The binder covers a largely helical surface of bacterial small ribosomal subunit protein uS7, running from charged side chains across a hydrophobic patch to the aromatic C-terminal tail, with a strand along one edge.

Target sequence: MRRRRAPKRPVMPDPVYNSEVVTKFINKVMWDGKKTLAERIVYGAIEKLGEKGEEKGIDLFFKAIENVKPLLEVRSRRVGGATYQVPMEVRPERQQTLSIRWIVDAARNRNERTMVERLANELFDAANERGAAFKKREDTHRMAEANKAFAHYRW

Starting minibinder sequence: DEFADSARGFIQNILNVARGQGMPEGALADLRARLQELAQGYDDDNLTGFFRRALALFEEYLRRYVQ

Predicted complex (target, then binder):
């Protein structure tokens, strides 16, 4: 019996760090197809990260993304006409997608003047296990863990 | 508000589970009101504390109204 798989869309490594993850991050930052602007913003943010301490900016960037990856989340399930929130493990590809999304969304909500500064500060905070994106991860885990308490009840 | 959204979702899940266990509608309305009041004393910094207290209240209502 043949298993069906959707075709994968290739994600090209970025030209500076040769990383598919950097490309995915640039694509999330991009607005209205303005890829060159998004590239300038992300590369500028990584450079600013490197100025904040002794670690390379690219290493802090990857650390930030890893720290924000959720392992567990709640998902809605429909049972008998009612909707329940059920804790579920997060697949690796979705972990990365959610991490990138939360970091970019958190940066957009910051108050610094430029997006370069917003991203650099959010990434630095996330690399140090703080900031709004990291808090989103922690709250997602807390919600999922709390919902484990309902596993013993009939739905 | 991130806390408010999280608290609302958890409260609704409690009420859905309690209804599924046979809790009467009057008790469900009372439980909802008490959970909403409880949430007002919490914020982003003590989300786990809210969940723990909310679960304790849920279990109390199950004992009182479902057994």
């Amino acid at each position: 019996m043949r298993r069906r798989r959707a075709p994968k869309r290739p994600v090209m490594p970025d030209p500076v760090y040769n990383s598919e993850v950097v490309t995915k991050f640039i694509n999330k930052v991009m607005w209205d197809g303005k890829k060159t602007l998004a590239e300038r913003i992300v590369y500028g943010a990584i450079e600013k990260l490197g100025e904040k301490g002794e670690e390379k900016g690219i290493d802090l960037f990857f650390k930030a993304i890893e720290n924000v990856k959720p392992l567990l989340e709640v998902r809605s399930r429909r049972v008998g006409g009612a909707t329940y929130q059920v804790p579920m493990e997060v697949r690796p590809e979705r972990q990365q997608t959610l991490s990138i999304r939360w970091i970019v969304d958190a940066a957009r909500n910051r108050n610094e003047r430029t997006m370069v500064e917003r991203l650099a500060n959010e990434l630095f905070d996330a690399a140090n296990e703080r900031g709004a994106a990291f808090k989103k991860r922690e709250d997602t885990h807390r919600m999922a863990e709390a919902n484990k308490a309902f596993a013993h009840y009939r739905w | 508000d991130e806390f408010a959204d999280s608290a609302r979702g958890f409260i609704q899940n409690i009420l859905n589970v309690a209804r599924g266990q046979g809790m009467p509608e009057g008790a469900l309305a009372d439980l909802r009101a008490r959970l909403q009041e409880l949430a007002q004393g919490y914020d982003d910094d003590n989300l786990t504390g809210f969940f723990r207290r909310a679960l304790a209240l849920f279990e109390e209502y199950l004992r009182r109204y479902v057994q």

The binder has 67 residues, and every higher residue number below belongs to the target. Each design is compared with the parent sequence, the best one up to that point. All structures and binding effects are computed predictions, with no experimental measurement behind them.

## Design 1

Problem: What does D44T, in a binder loop, do?

Solution: It ranks about the same, and the parent sequence stays. Threonine loses aspartate's packing against target K135 but keeps the hydrogen bond. That bond uses the binder's backbone, which may explain the tolerance.

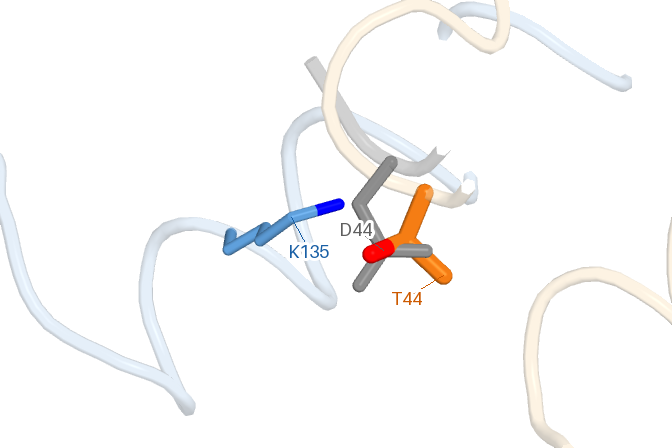
D44T beside target K135, with the old side chain gray, the new one orange and target residues blue. Only one of the repeated predictions is pictured each time, with dashes for its possible hydrogen bonds; only those that persist from model to model count as bonds in the text.

## Design 2

Problem: How does N16Y/D44H, in helix 1 and the loop, compare?

Solution: It ranks worse. Y16 lies against target W155, giving up N16's hydrogen bond to the T83 backbone and its packing on Y84. Binder V17 also loses Y84, and H44 only grazes K135. A looser hold on the strand is a plausible cause.

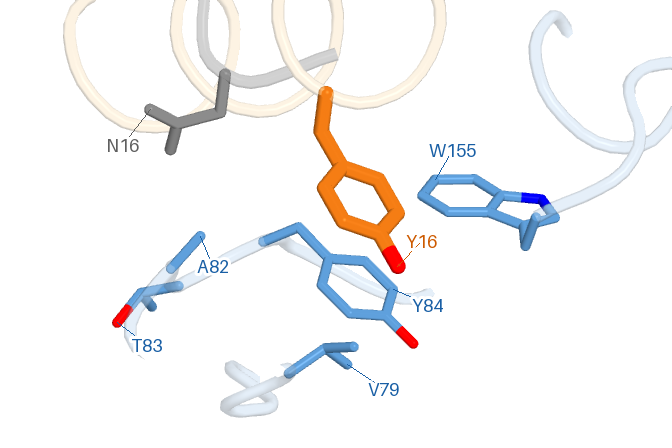
N16Y near target T83, Y84 and W155.

## Design 3

Problem: What follows from F10Y/T48S, in helices 1 and 3?

Solution: The pair is predicted to bind far worse, with no reliable placement on the target. In the parent sequence, F10 nestles among target M143, A146, N147 and F150, while T48 hydrogen-bonds to R142. The effects of adding a hydroxyl and removing a methyl group cannot be separated here.

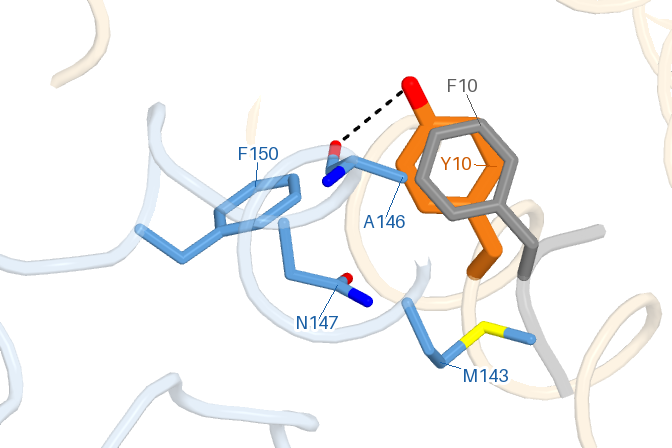
F10Y among target M143, A146, N147 and F150.

## Design 4

Problem: How does helix 3 respond to L55F/F58M?

Solution: The design scores about level with the parent sequence and is not kept. Position 55 still meets target A149 and F150, and position 58 meets F150 and Y153, although binder F51 loses R142. Both replacements are sizeable and hydrophobic, which probably keeps this patch covered.

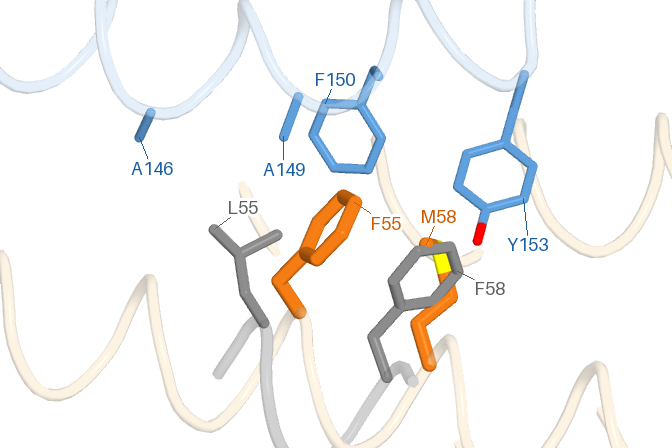
L55F/F58M facing target A149, F150 and Y153.

## Design 5

Problem: Where does N13T/I14W, in helix 1, rank?

Solution: It ranks far worse, and its bound structure is uncertain. N13 hydrogen-bonds to target N147 and the Q85 backbone, and I14 rests on F150. Threonine may be too short to bridge strand and helix, or tryptophan too bulky for the space.

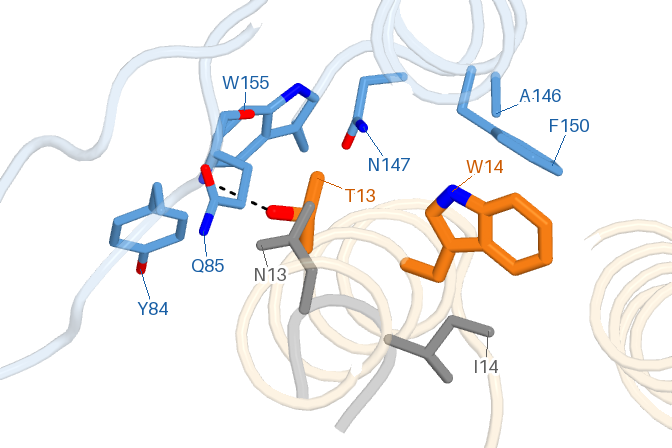
N13T/I14W near target Q85, N147 and F150.

## Design 6

Problem: What is the effect of F58A in helix 3?

Solution: It is predicted to impair binding severely, leaving no dependable model of the complex. Alanine removes the ring that lies against target F150 and Y153. Since methionine is tolerated alongside L55F, hydrophobic bulk seems to matter more than aromaticity.

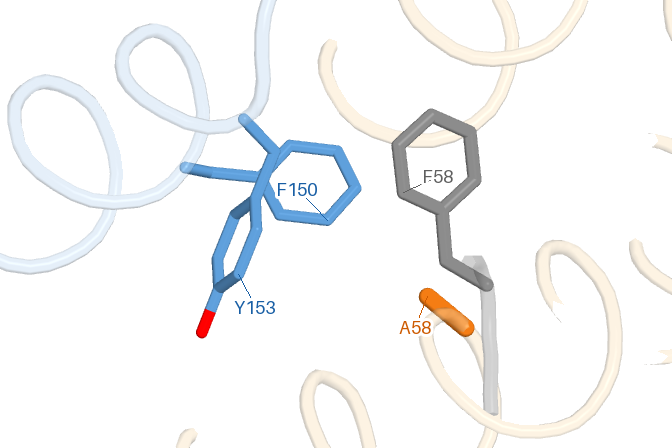
F58A opposite target F150 and Y153.

## Design 7

Problem: How does N13S/N16Y fare in helix 1?

Solution: It scores far below the parent sequence and cannot be placed with confidence. The two asparagines hydrogen-bond to the target backbone at Q85 and T83, so replacing both may release the strand.

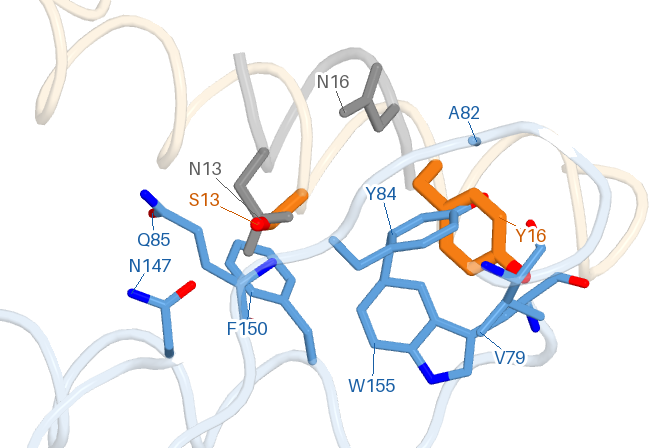
N13S/N16Y overlaid on the parent sequence's pose, near target Y84, Q85, N147 and W155.

## Design 8

Problem: What happens with I14H in helix 1?

Solution: This design is far inferior by the score, with no trustworthy bound arrangement. Isoleucine offers target F150 a nonpolar surface. Histidine probably pays a price for burying its polar nitrogens there without hydrogen-bond partners.

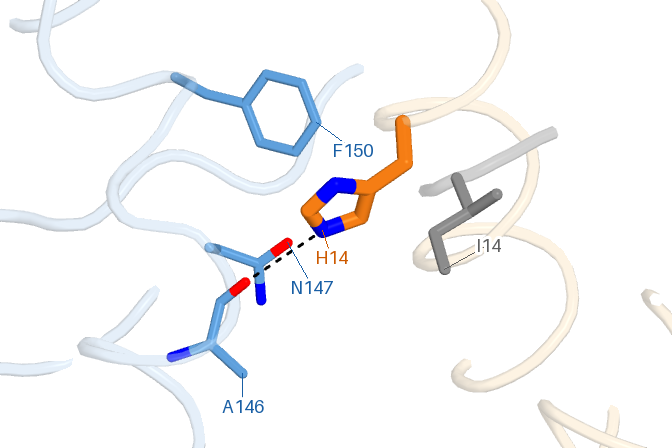
I14H near target A146, N147 and F150.

## Design 9

Problem: What does S6Y, early in helix 1, change?

Solution: It is predicted to improve binding greatly and gives the new parent sequence. Serine hardly reaches target M143, whereas tyrosine packs against M143 and D139 and hydrogen-bonds to K136. A large ring with a polar tip appears well suited to this boundary between hydrophobic and charged surface.

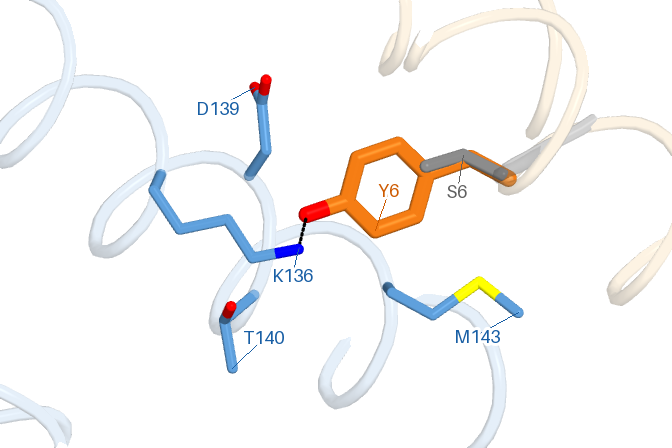
S6Y beside target K136, D139 and M143.

## Design 10

Problem: How does Y6K/E59A, in helices 1 and 3, score?

Solution: It scores far below the parent sequence, and its placement is unresolved. Lysine removes the ring on target D139 and M143 and may bring positive charge near K136. E59 only brushes Y153, so position 6 is the likelier cause, though it is not isolated.

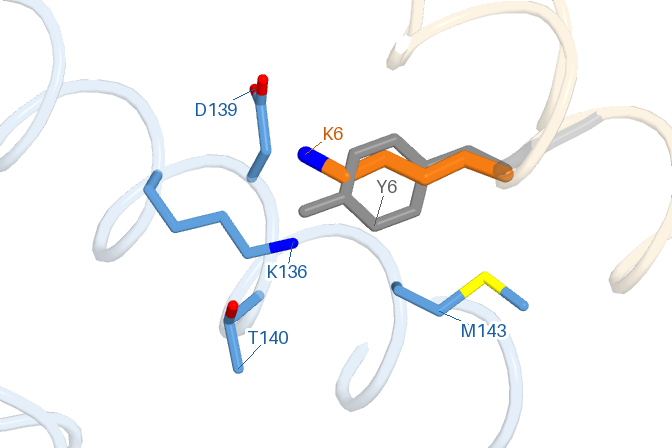
Y6K overlaid on the parent sequence's pose, near target K136, D139 and M143.

## Design 11

Problem: What comes of L55I/E59M in helix 3?

Solution: The design ranks far worse, and no convincing complex emerges. L55 covers target A149 and F150, while E59 makes little contact. Isoleucine branches closer to the backbone than leucine and may fit this helical site poorly, but methionine could contribute too.

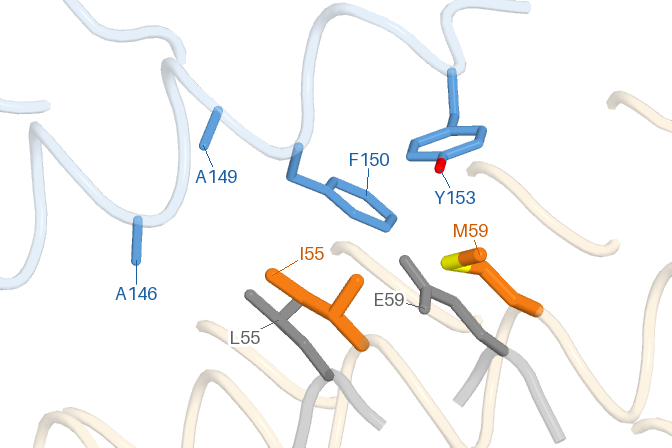
L55I/E59M near target A149, F150 and Y153.

## Design 12

Problem: How does Y6S/N13L, in helix 1, compare?

Solution: It is predicted to bind far worse, without a reliable pose. Serine reverses the substitution of design 9, and leucine's side chain cannot make N13's hydrogen bonds to target Q85 and N147. Both losses may matter.

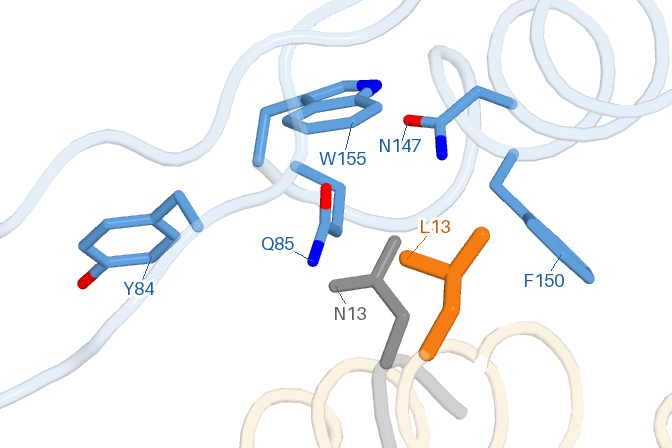
N13L near target Q85, N147 and F150.

## Design 13

Problem: Where does F10Y/D44S, in helix 1 and the loop, rank?

Solution: It ranks better, and both substitutions join the parent sequence. Y10 keeps contact with target A146, N147 and F150, loses M143, and adds a hydrogen bond to the A146 backbone. S44 preserves the backbone bond to K135.

The added bond is a plausible benefit, though neither substitution is tested alone. F10Y also appears in design 3, so that setback may reflect T48S or the absence of Y6.

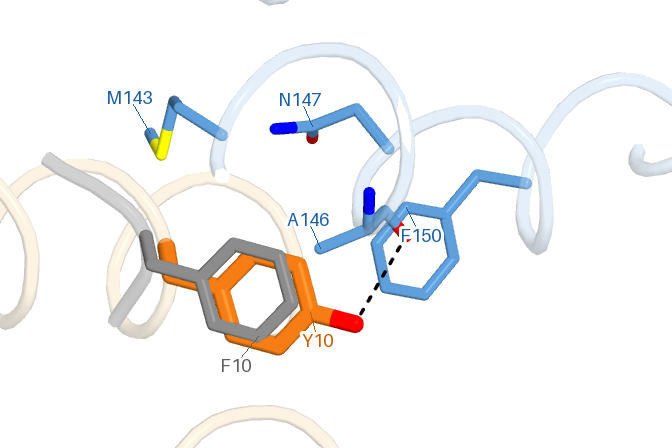
F10Y beside target M143, A146, N147 and F150.

## Design 14

Problem: What does Q21W do late in helix 1?

Solution: It is inferior by the score. Tryptophan still lies against target Y153, but its hydrogen bond goes to the backbone of Y153 instead of R154. Binder N13 gains contact with F150, and E59 gains packing and a hydrogen bond with Y153. These contacts do not explain the decline.

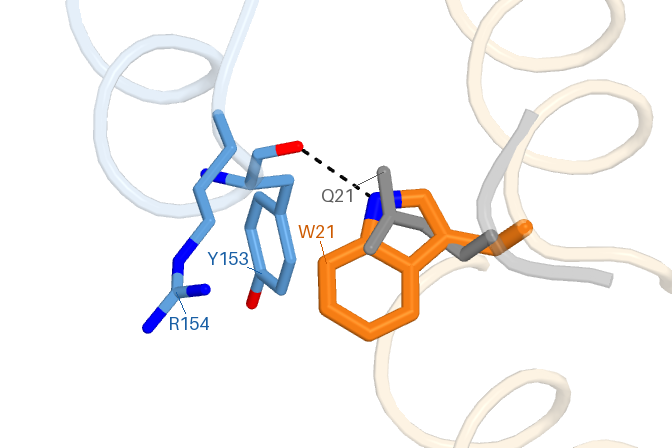
Q21W beside target Y153 and R154.

## Design 15

Problem: How does N16L in helix 1 affect predicted binding?

Solution: Predicted binding is essentially unchanged, and N16 stays. Leucine gives up the hydrogen bond to the target T83 backbone but still leans on Y84. Either that bond contributes little or nonpolar packing makes up for it.

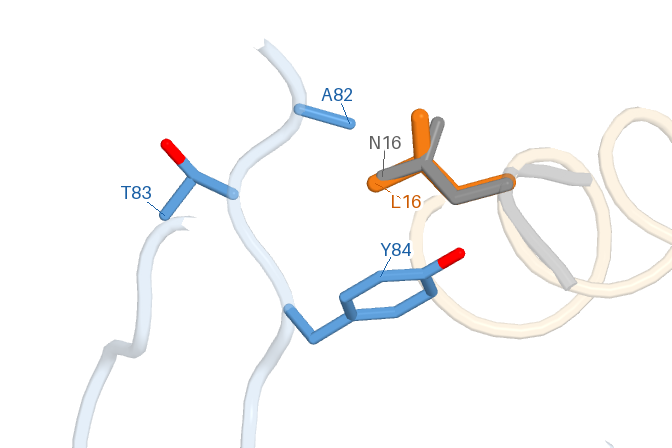
N16L near target A82, T83 and Y84.

## Design 16

Problem: What follows from Y6M/F58H, in helices 1 and 3?

Solution: The pair is predicted to impair binding sharply. M6 retains target D139 but loses M143. H58 scarcely meets F150, where phenylalanine covers both F150 and Y153. Thinner hydrophobic contact on both helices probably accounts for the drop.

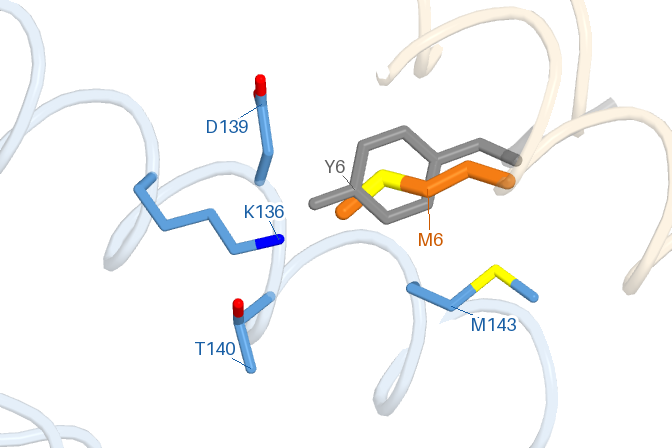
Y6M near target K136, D139 and M143.

## Design 17

Problem: How does G9Q/N13Q fare in helix 1?

Solution: It is superior by the score and becomes the parent sequence. Q9 packs against target M143, which glycine hardly reaches. Q13 keeps the hydrogen bonds to Q85 and N147 while adding contact with F150, and binder T48 regains its bond to R142. Replacing glycine may also steady the helix, but the credit cannot be divided.

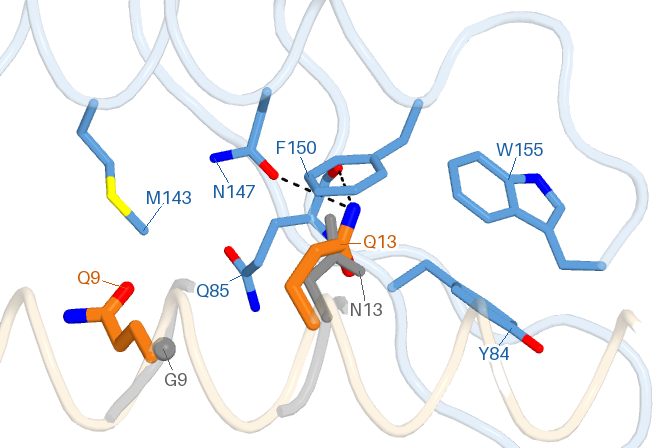
G9Q/N13Q near target Q85, M143, N147 and F150.

## Design 18

Problem: What is the effect of V17L/L55I, in helices 1 and 3?

Solution: The design ranks far worse. L17 loses target Y153, and I55 loses A149. Binder Y10 also loses N147 and T48 its bond to R142, although Q13 gains Y84. Both substitutions stay hydrophobic, which suggests that shape matters at one or both sites.

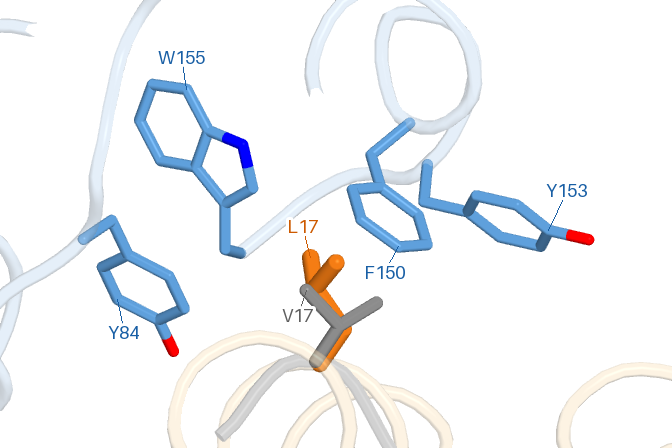
V17L among target Y84, F150, Y153 and W155.

## Design 19

Problem: How does T48I/F51M, in helix 3, score?

Solution: It scores far below the parent sequence. I48 touches target R142 but lacks threonine's hydrogen-bonding hydroxyl. M51 keeps R142 and A146 but loses M143, as does binder Q9. The missing bond and the reduced cover over M143 may both contribute.

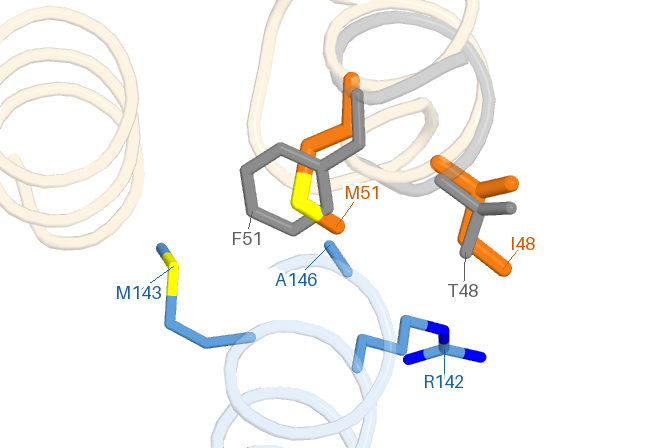
T48I/F51M near target R142, M143 and A146.

## The resulting binder

Design 17 is the best overall. It carries S6Y/G9Q/F10Y/N13Q/D44S, has a confidently modelled interface and is predicted to bind far better than the start.

Final sequence: DEFADYARQYIQQILNVARGQGMPEGALADLRARLQELAQGYDSDNLTGFFRRALALFEEYLRRYVQ

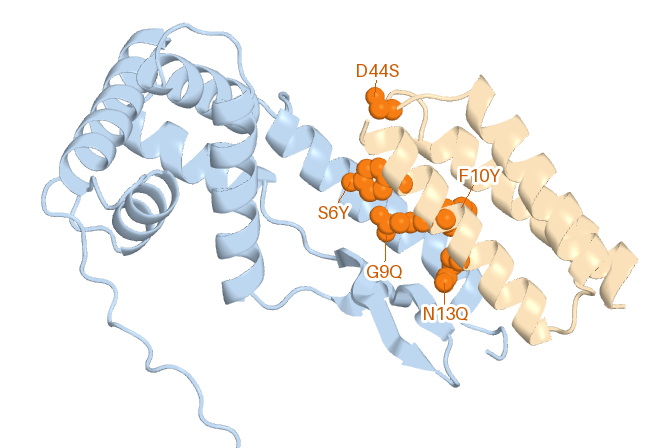
The whole final complex, with the target pale blue, the binder pale orange and side chains that differ from the start as orange spheres.

## What this target wants

The predictions favor closely fitted hydrophobic cover from target M143 to Y153, supplied by binder Y10, I14, V17, F51, L55, F58 and L62. Position 14 appears to need a nonpolar side chain, and position 58 a large hydrophobic one. The clearest single gain is tyrosine at position 6, spanning target M143 and the charged K136 and D139.

Around that core, the predictions favor an amide at position 13 that bridges target Q85 and N147, and glutamine at 21 reaching the R154 backbone. The best design also places Q9 on M143 and hydroxyls at 10 and 48 toward A146 and R142, though the evidence at 9, 10, 13 and 48 comes only from paired substitutions. Position 44 accepts small polar residues, and position 16 accepts leucine.

The predictions disfavor histidine at 14, tryptophan at 21 and alanine at 58. With less certainty about the cause, they also argue against losing the amide at 13, the hydroxyl at 48 or the rings at 6 and 51, and against T48S, N16Y, V17L and L55I, which appear only in pairs that rank worse.